# Shaping a minibinder against a DUF1273 protein

The target is a DUF1273 domain-containing protein from Oscillospiraceae. Its site combines helical surfaces with loops and offers basic, aromatic and aliphatic side chains to a helical binder of 64 residues.

Target sequence: MYKFFLDITIKTGYNMLTTISKGREIMKCGFIGHRDSVGIEREIYVCISELMKKGVNEFYSGGMGNFDKMCERTVKKLNGKIIFVPYNTKQVKLIDKLWYDDIVYPFSNKEYSKYDIPNRNKWLVDNSDVLICHVYKNGGAKNTLIYAEKKNKKIFYI

Starting binder: MEEALKKMDDAEFEAHLKKKLNPEDAKDLFAEFKKIKAGKEDEVDDFFQDLLETILKEFLMEKQ

Co-folded model of the target and the binder:
């Protein structure tokens, strides 16, 4: 099922690569991973490097946790663009804005909610053309991955 | 930082949460905060930890 669906997406992706070269919309890659991820920088480098060779040069990040940070550092090393996706507008006052190339605001909420991060992550999945994931335990990242799989997103498992 | 967590007044942080969230969310987050402060962060979902970290940074900045 997954391989068959991916094969169809790859064939459709050939047309999508042509569409990207027309400048209609730049393909986006999002990250799904854990706060405590460590030791996979090589796997991240290989994956992001291959995506950038295929024209994927803009990356959505939630900016929290080690997986996101490892991915961000790799993108910067490879001269890609990191786009910060806050779950709350107040979060923007707490980040290093010079680190990110752009900020996209999915919500205008000013008050915090326990649903802020799940809602941001659904937006990130919905607005990513491809996803990179490193998920090895239950929790919020696992729930985000399940959502991405239910939506038949193109996912690279590392 | 964990050291900042140990020095802060829990009642003051609870009051901050009640200002920034609806009552149900403030109660839920404060319960998870107390687990973190007790060294039980493994029992707290990553999303709660991330949200609490953001709110805690805001709280500490406002006190300065």
């Amino acid at each position: 099922m997954y391989k068959f669906f991916l094969d169809i997406t790859i064939k459709t992706g050939y047309n999508m690569l042509t569409t990207i070269s027309k400048g209609r919309e730049i393909m986006k890659c999002g990250f799904i991973g854990h706060r405590d991820s460590v030791g996979i920088e090589r796997e991240i480098y290989v994956c992001i490097s291959e995506l950038m060779k295929k024209g994927v040069n803009e990356f959505y990040s939630g900016g929290m946790g080690n997986f996101d940070k490892m991915c961000e550092r790799t993108v910067k090393k490879l001269n890609g663009k990191i786009i910060f996706v806050p779950y709350n507008t107040k979060q923007v006052k707490l980040i290093d804005k010079l680190w990110y190339d752009d900020i996209v605001y999915p919500f205008s909420n000013k008050e915090y909610s326990k649903y802020d991060i799940p809602n941001r992550n659904k937006w990130l999945v919905d607005n990513s053309d491809v996803l990179i994931c490193h998920v090895y335990k239950n929790g919020g990242a696992k729930n985000t991955l399940i959502y991405a799989e239910k939506k038949n997103k193109k996912i690279f498992y590392i | 930082m964990e050291e900042a967590l140990k020095k802060m007044d829990d009642a003051e942080f609870e009051a901050h949460l009640k200002k920034k969230l609806n009552p149900e969310d403030a109660k839920d987050l404060f319960a998870e905060f107390k687990k973190i402060k007790a060294g039980k962060e493994d029992e707290v979902d990553d999303f709660f930890q991330d949200l609490l970290e953001t709110i805690l940074k805001e709280f500490l900045m406002e006190k300065q």

All structures and binding outcomes here are computed by a model, and none is measured at the bench.

At the outset, the binder's fourth helix runs from the target's R35 and G140, past Y87, to L94 and Y112. Binder residues 20 to 28 lie along the target's Y112–K114 loop. Each design is made from, and compared with, the best so far, called the parent.

## The edges and center of the interface

The first design, E24L, is predicted to bind much worse. Binder E24, in the third helix, only grazes the target's K114, yet with leucine the model finds no reliable placement for the binder. So slight a contact does not explain the loss.

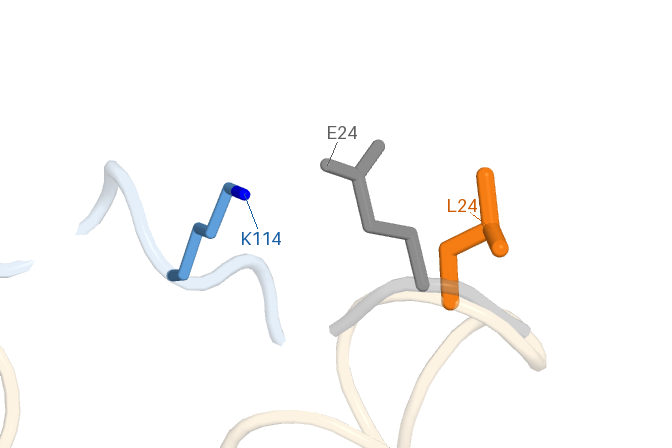
E24L beside target K114, with the old side chain in gray, the new one in orange and target residues in blue. Dashes in these pictures mark polar contacts in a single prediction; a bond that most other predictions lack is treated as absent in the text.

With D45L, computed binding goes down sharply. Binder D45, in the loop before the fourth helix, hydrogen bonds to the backbone of target G140. Leucine has no polar group to offer that backbone, which may be why the complex becomes uncertain.

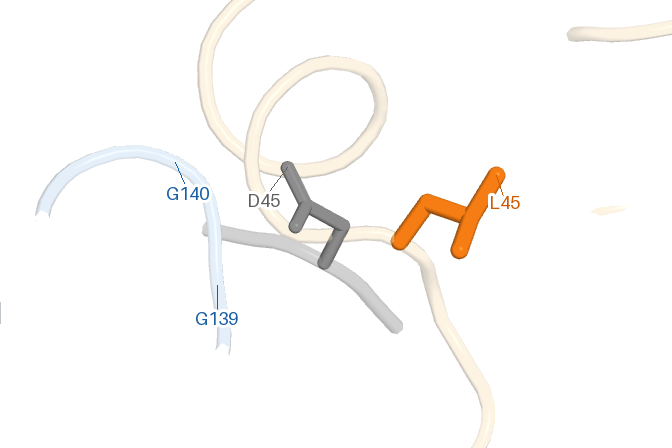
D45L near target G139 and G140.

L51W is predicted to be strongly deleterious. Binder L51, in the fourth helix, nestles against the target's Y87 and Y112. Tryptophan yields no convincing complex, perhaps because this space suits a compact hydrophobic side chain.

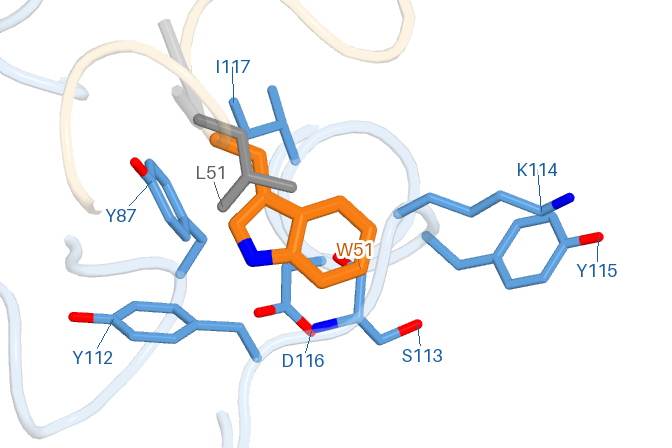
L51W, overlaid on the parent's pose, among target Y87 and Y112–I117.

## Along the fourth helix

Combining K57A and E58M makes the binder far less likely to bind, by the model. In the parent, K57 rests on target L94, while E58 forms a salt bridge with target K90 and a hydrogen bond with Y112. Methionine cannot replace those polar links and alanine has little reach, so either change could account for the lack of a settled pose.

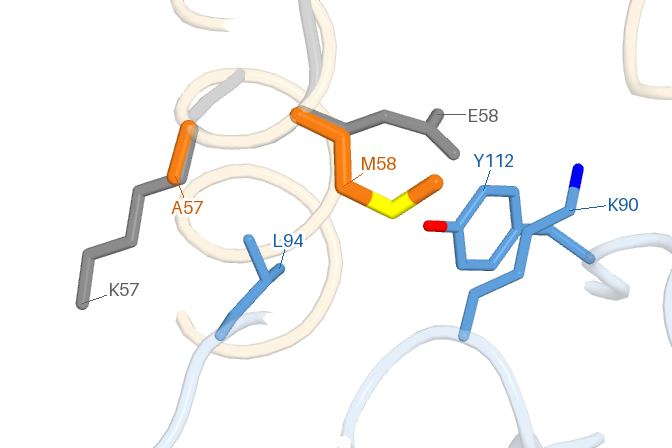
K57A and E58M, overlaid on the parent's pose, with target K90, L94 and Y112.

D46E is predicted to bind better. At the start of the fourth helix, binder D46 touches target R35 and hydrogen bonds to its backbone. Glutamate keeps these contacts and adds hydrogen bonds to target H34 and the backbone of G140 and A141. Its extra methylene apparently lets the carboxylate reach a cluster of hydrogen bond donors. This design becomes the parent.

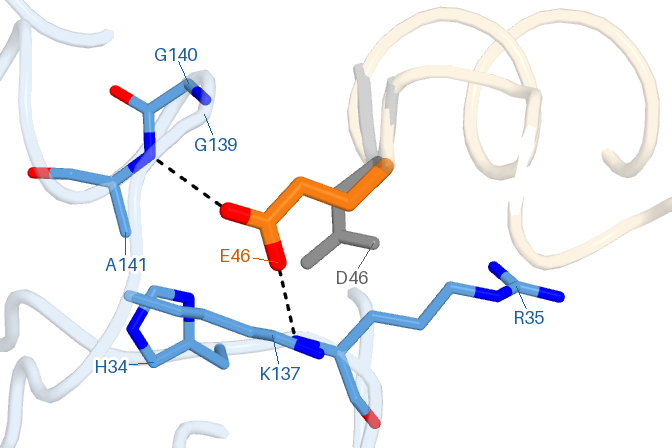
D46E with target H34, R35 and G139–A141.

The pair K57I and E58M is computed to be very unfavorable, and no dependable complex emerges. Isoleucine offers target L94 more hydrophobic surface than alanine would, but methionine again gives up E58's hydrogen bond to target Y112. The shared E58M is a suspect, though both designs also remove K57.

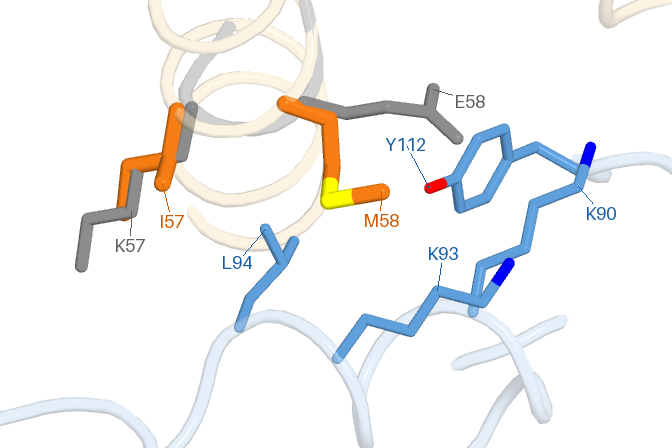
K57I and E58M, overlaid on the parent's pose, near target K90, K93, L94 and Y112.

When D45N is paired with D50W, computed binding falls steeply. Binder D50 forms a salt bridge with target R35 and touches M64, where tryptophan may be too bulky. Asparagine might also be a poorer partner than D45 for the G140 backbone. Without a trustworthy pose, the effects cannot be separated.

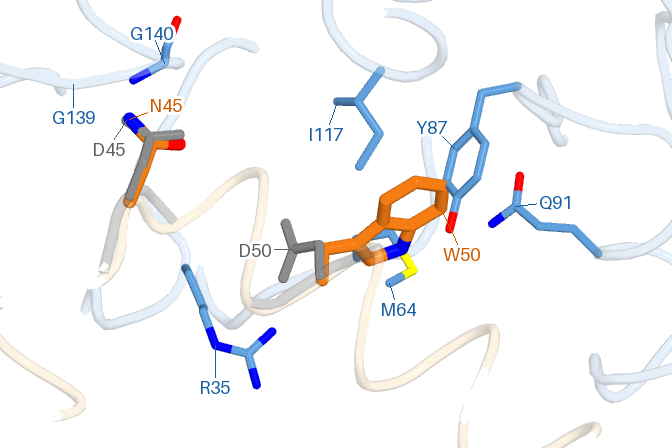
D45N and D50W, overlaid on the parent's pose, with target R35, M64, Y87 and G140.

## The loops of the site

D25Y is predicted to bind far worse. Binder D25, in the third helix, makes both a salt bridge and a backbone hydrogen bond with target K114. A large, neutral ring probably cannot stand in for this short acid, and the binder's position becomes unclear.

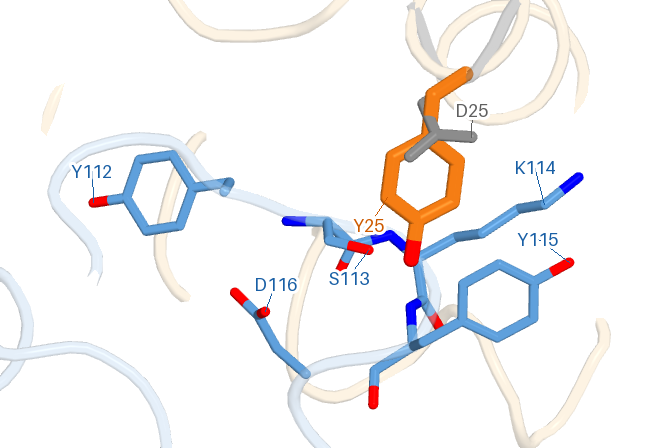
D25Y, overlaid on the parent's pose, beside target Y112–D116.

Together, L21F and E46F are computed to be highly unfavorable, leaving no well-defined complex. Binder L21, in a loop, leans on target Y112 and S113, so phenylalanine there stays hydrophobic. At position 46 it removes a hydrogen-bonding carboxylate, which seems the more disruptive change.

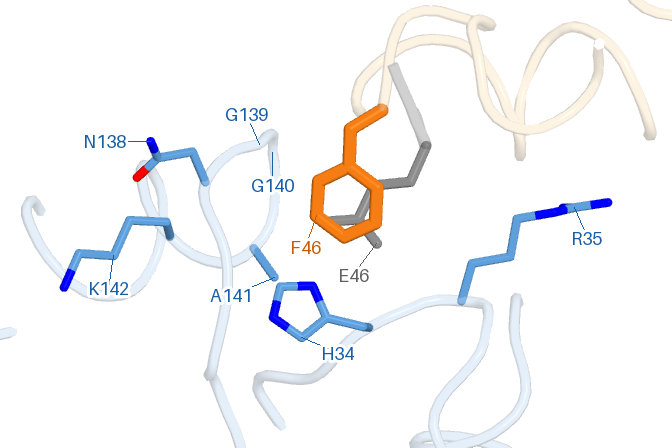
E46F, overlaid on the parent's pose, among target H34, R35 and N138–K142.

A design with K20L and E46Q is much less likely to bind, by the model, and has no clear pose. Binder K20, in the second helix, contacts target Y112 but lies near the like-charged K90. Leucine removes that charge, while glutamine keeps E46's length and neutralizes it. The result suggests that charge matters at 46, although K20L may contribute.

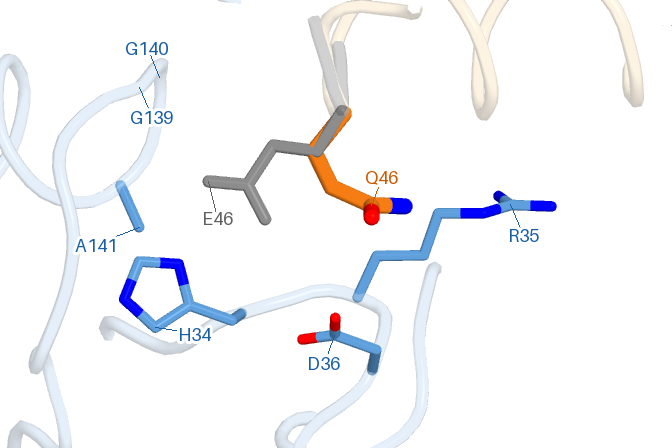
E46Q, overlaid on the parent's pose, with target H34, R35 and G139–A141.

## The polar face of the fourth helix

With D50N and T54D, computed binding goes up sharply. Binder N50 trades the salt bridge with target R35 for a hydrogen bond and still touches M64. D54 retains threonine's hydrogen bond to target Y87, but lies against L94 instead of Y87 and Y112. Elsewhere, binder E58 gains a salt bridge with target K90, and binder M61 leaves L94.

In effect, a negative charge moves one helical turn along. Aspartate may be a stronger acceptor for the tyrosine hydroxyl, but neither change is tested alone. Both pass into the new parent.

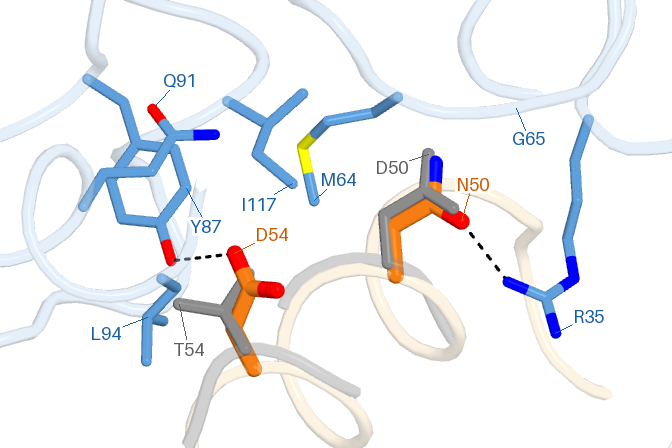
D50N and T54D with target R35, M64, Y87 and L94.

K20I combined with E46F is predicted to be strongly deleterious. Binder I20 still contacts target Y112, adds a backbone hydrogen bond to it and avoids the like charge of K90. F46, however, merely touches target G139, abandoning the hydrogen bonds to H34, R35 and A141. Binder D45 loses its bond to G140, F47 leaves I117, and D25 loses its bond to S113, although N50 gains contact with R35. Loss of the glutamate is the likelier cause.

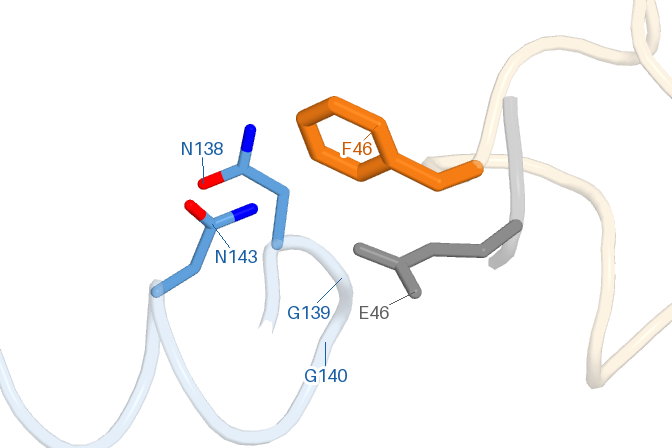
E46F near target N138, G139, G140 and N143, with the parent overlaid on the new pose.

## The binder's N-terminal half

E2L with E24K is predicted to be neutral, and the parent is kept. Binder position 2, in the first helix, makes no lasting target contact with either residue. K24 brings a positive charge near target K114 at no evident net cost. The E24L result therefore seems to reflect something other than lost negative charge, perhaps a preference for a polar residue.

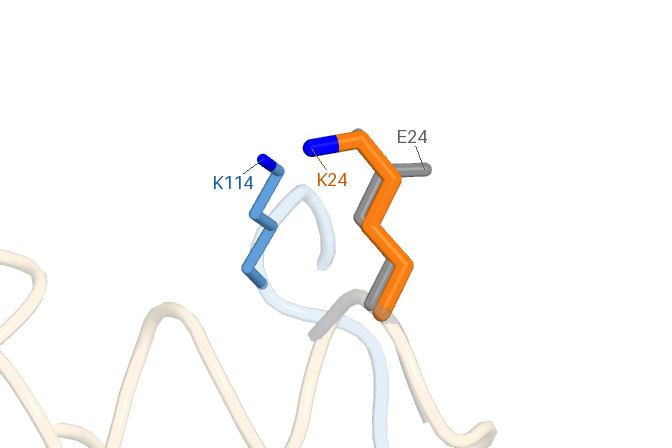
E24K beside target K114.

The combination of M8Q and L21F is computed to be favorable and is carried forward. Binder position 8, in a loop, stays clear of the target. F21 covers target Y112 and S113 as leucine did, possibly more snugly, though the credit cannot be assigned to either change. Binder D54 gains contact with Y87, and E58 switches its salt bridge from K90 to K93. Binder K20 no longer sits near K90, and D25 lacks its hydrogen bond to S113. That F21 is accepted here points to E46F as the problem in their earlier pairing.

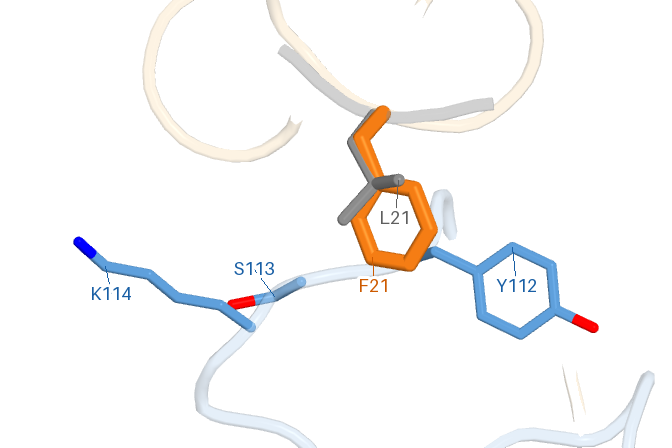
L21F with target Y112, S113 and K114.

## The middle and far end of the fourth helix

L51E is predicted to bind much worse, with no stable placement found. In this parent, binder L51 lies against target Y87 and K114. Despite the nearby lysine, glutamate probably pays heavily for burying its charge. Along with L51W, this suggests that both size and hydrophobicity matter here.

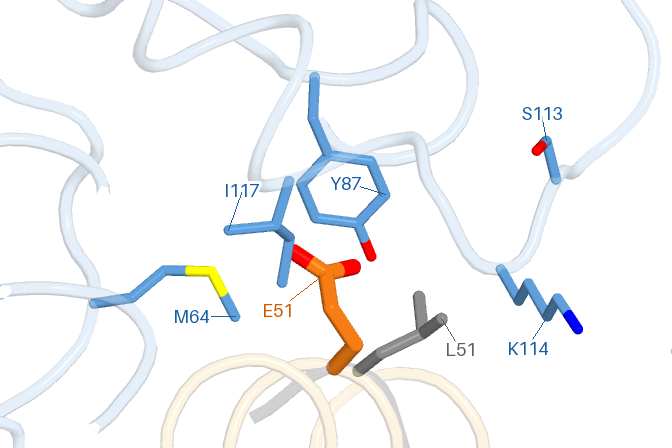
L51E, overlaid on the parent's pose, among target M64, Y87, S113, K114 and I117.

For D45G with M61Y, computed binding drops greatly and the pose is unresolved. Binder M61 only brushes target K93 and L94, so its contacts say little about tyrosine. Glycine removes the side chain that engages the G140 backbone and may loosen the binder's loop, making it the more plausible cause.

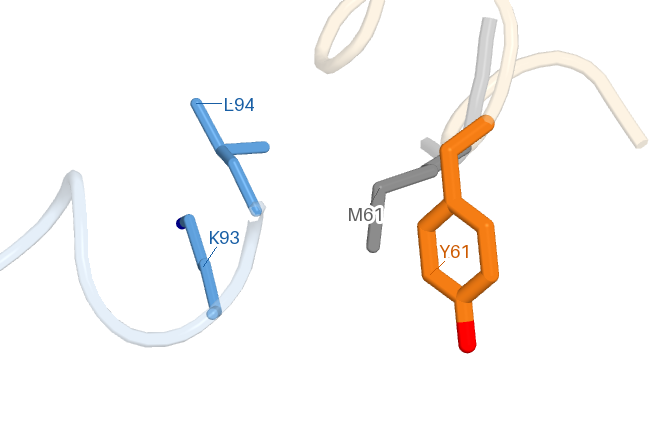
M61Y, overlaid on the parent's pose, near target K93 and L94.

## What the target asks of a binder

The best design carries M8Q, L21F, D46E, D50N and T54D. It is predicted to bind far better than the start, with a confidently modelled interface.

Final binder: MEEALKKQDDAEFEAHLKKKFNPEDAKDLFAEFKKIKAGKEDEVDEFFQNLLEDILKEFLMEKQ

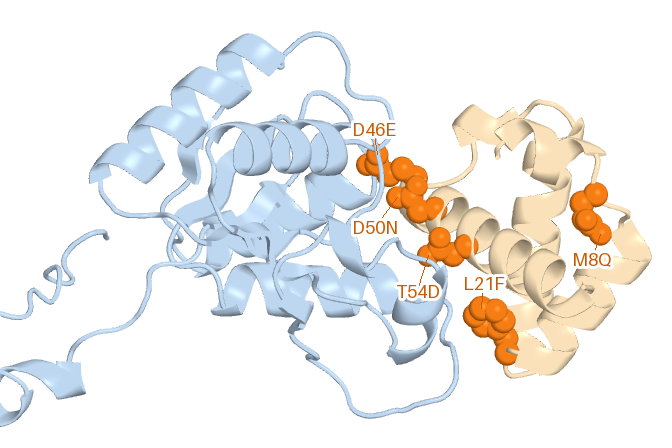
The final complex, with the target in pale blue, the binder in pale orange and the changed side chains as orange spheres.

The predictions favor glutamate at binder position 46, long enough to reach the target's H34 and the backbone of R35, G140 and A141, with aspartate beside it at 45. They favor N50 and D54 as a pair, hydrogen bonding to target R35 and Y87. Leucine suits position 51 against Y87, and phenylalanine fits at 21 against Y112 and S113.

Binder D25 at target K114 appears worth keeping, as does the pair of K57 at L94 and E58 at K93 and Y112. Other contacts persist but are untested: binder F47 with I117 and P118, F48 and D28 with K114, Q49 and E53 with R35, and I55 with Y112.

The predictions argue against tryptophan or glutamate at 51, leucine at 24, and replacing the acids at 25, 45, 46 and 58, though most of those replacements come with a second change. On this site, the model favors well-placed polar groups around a modest hydrophobic center.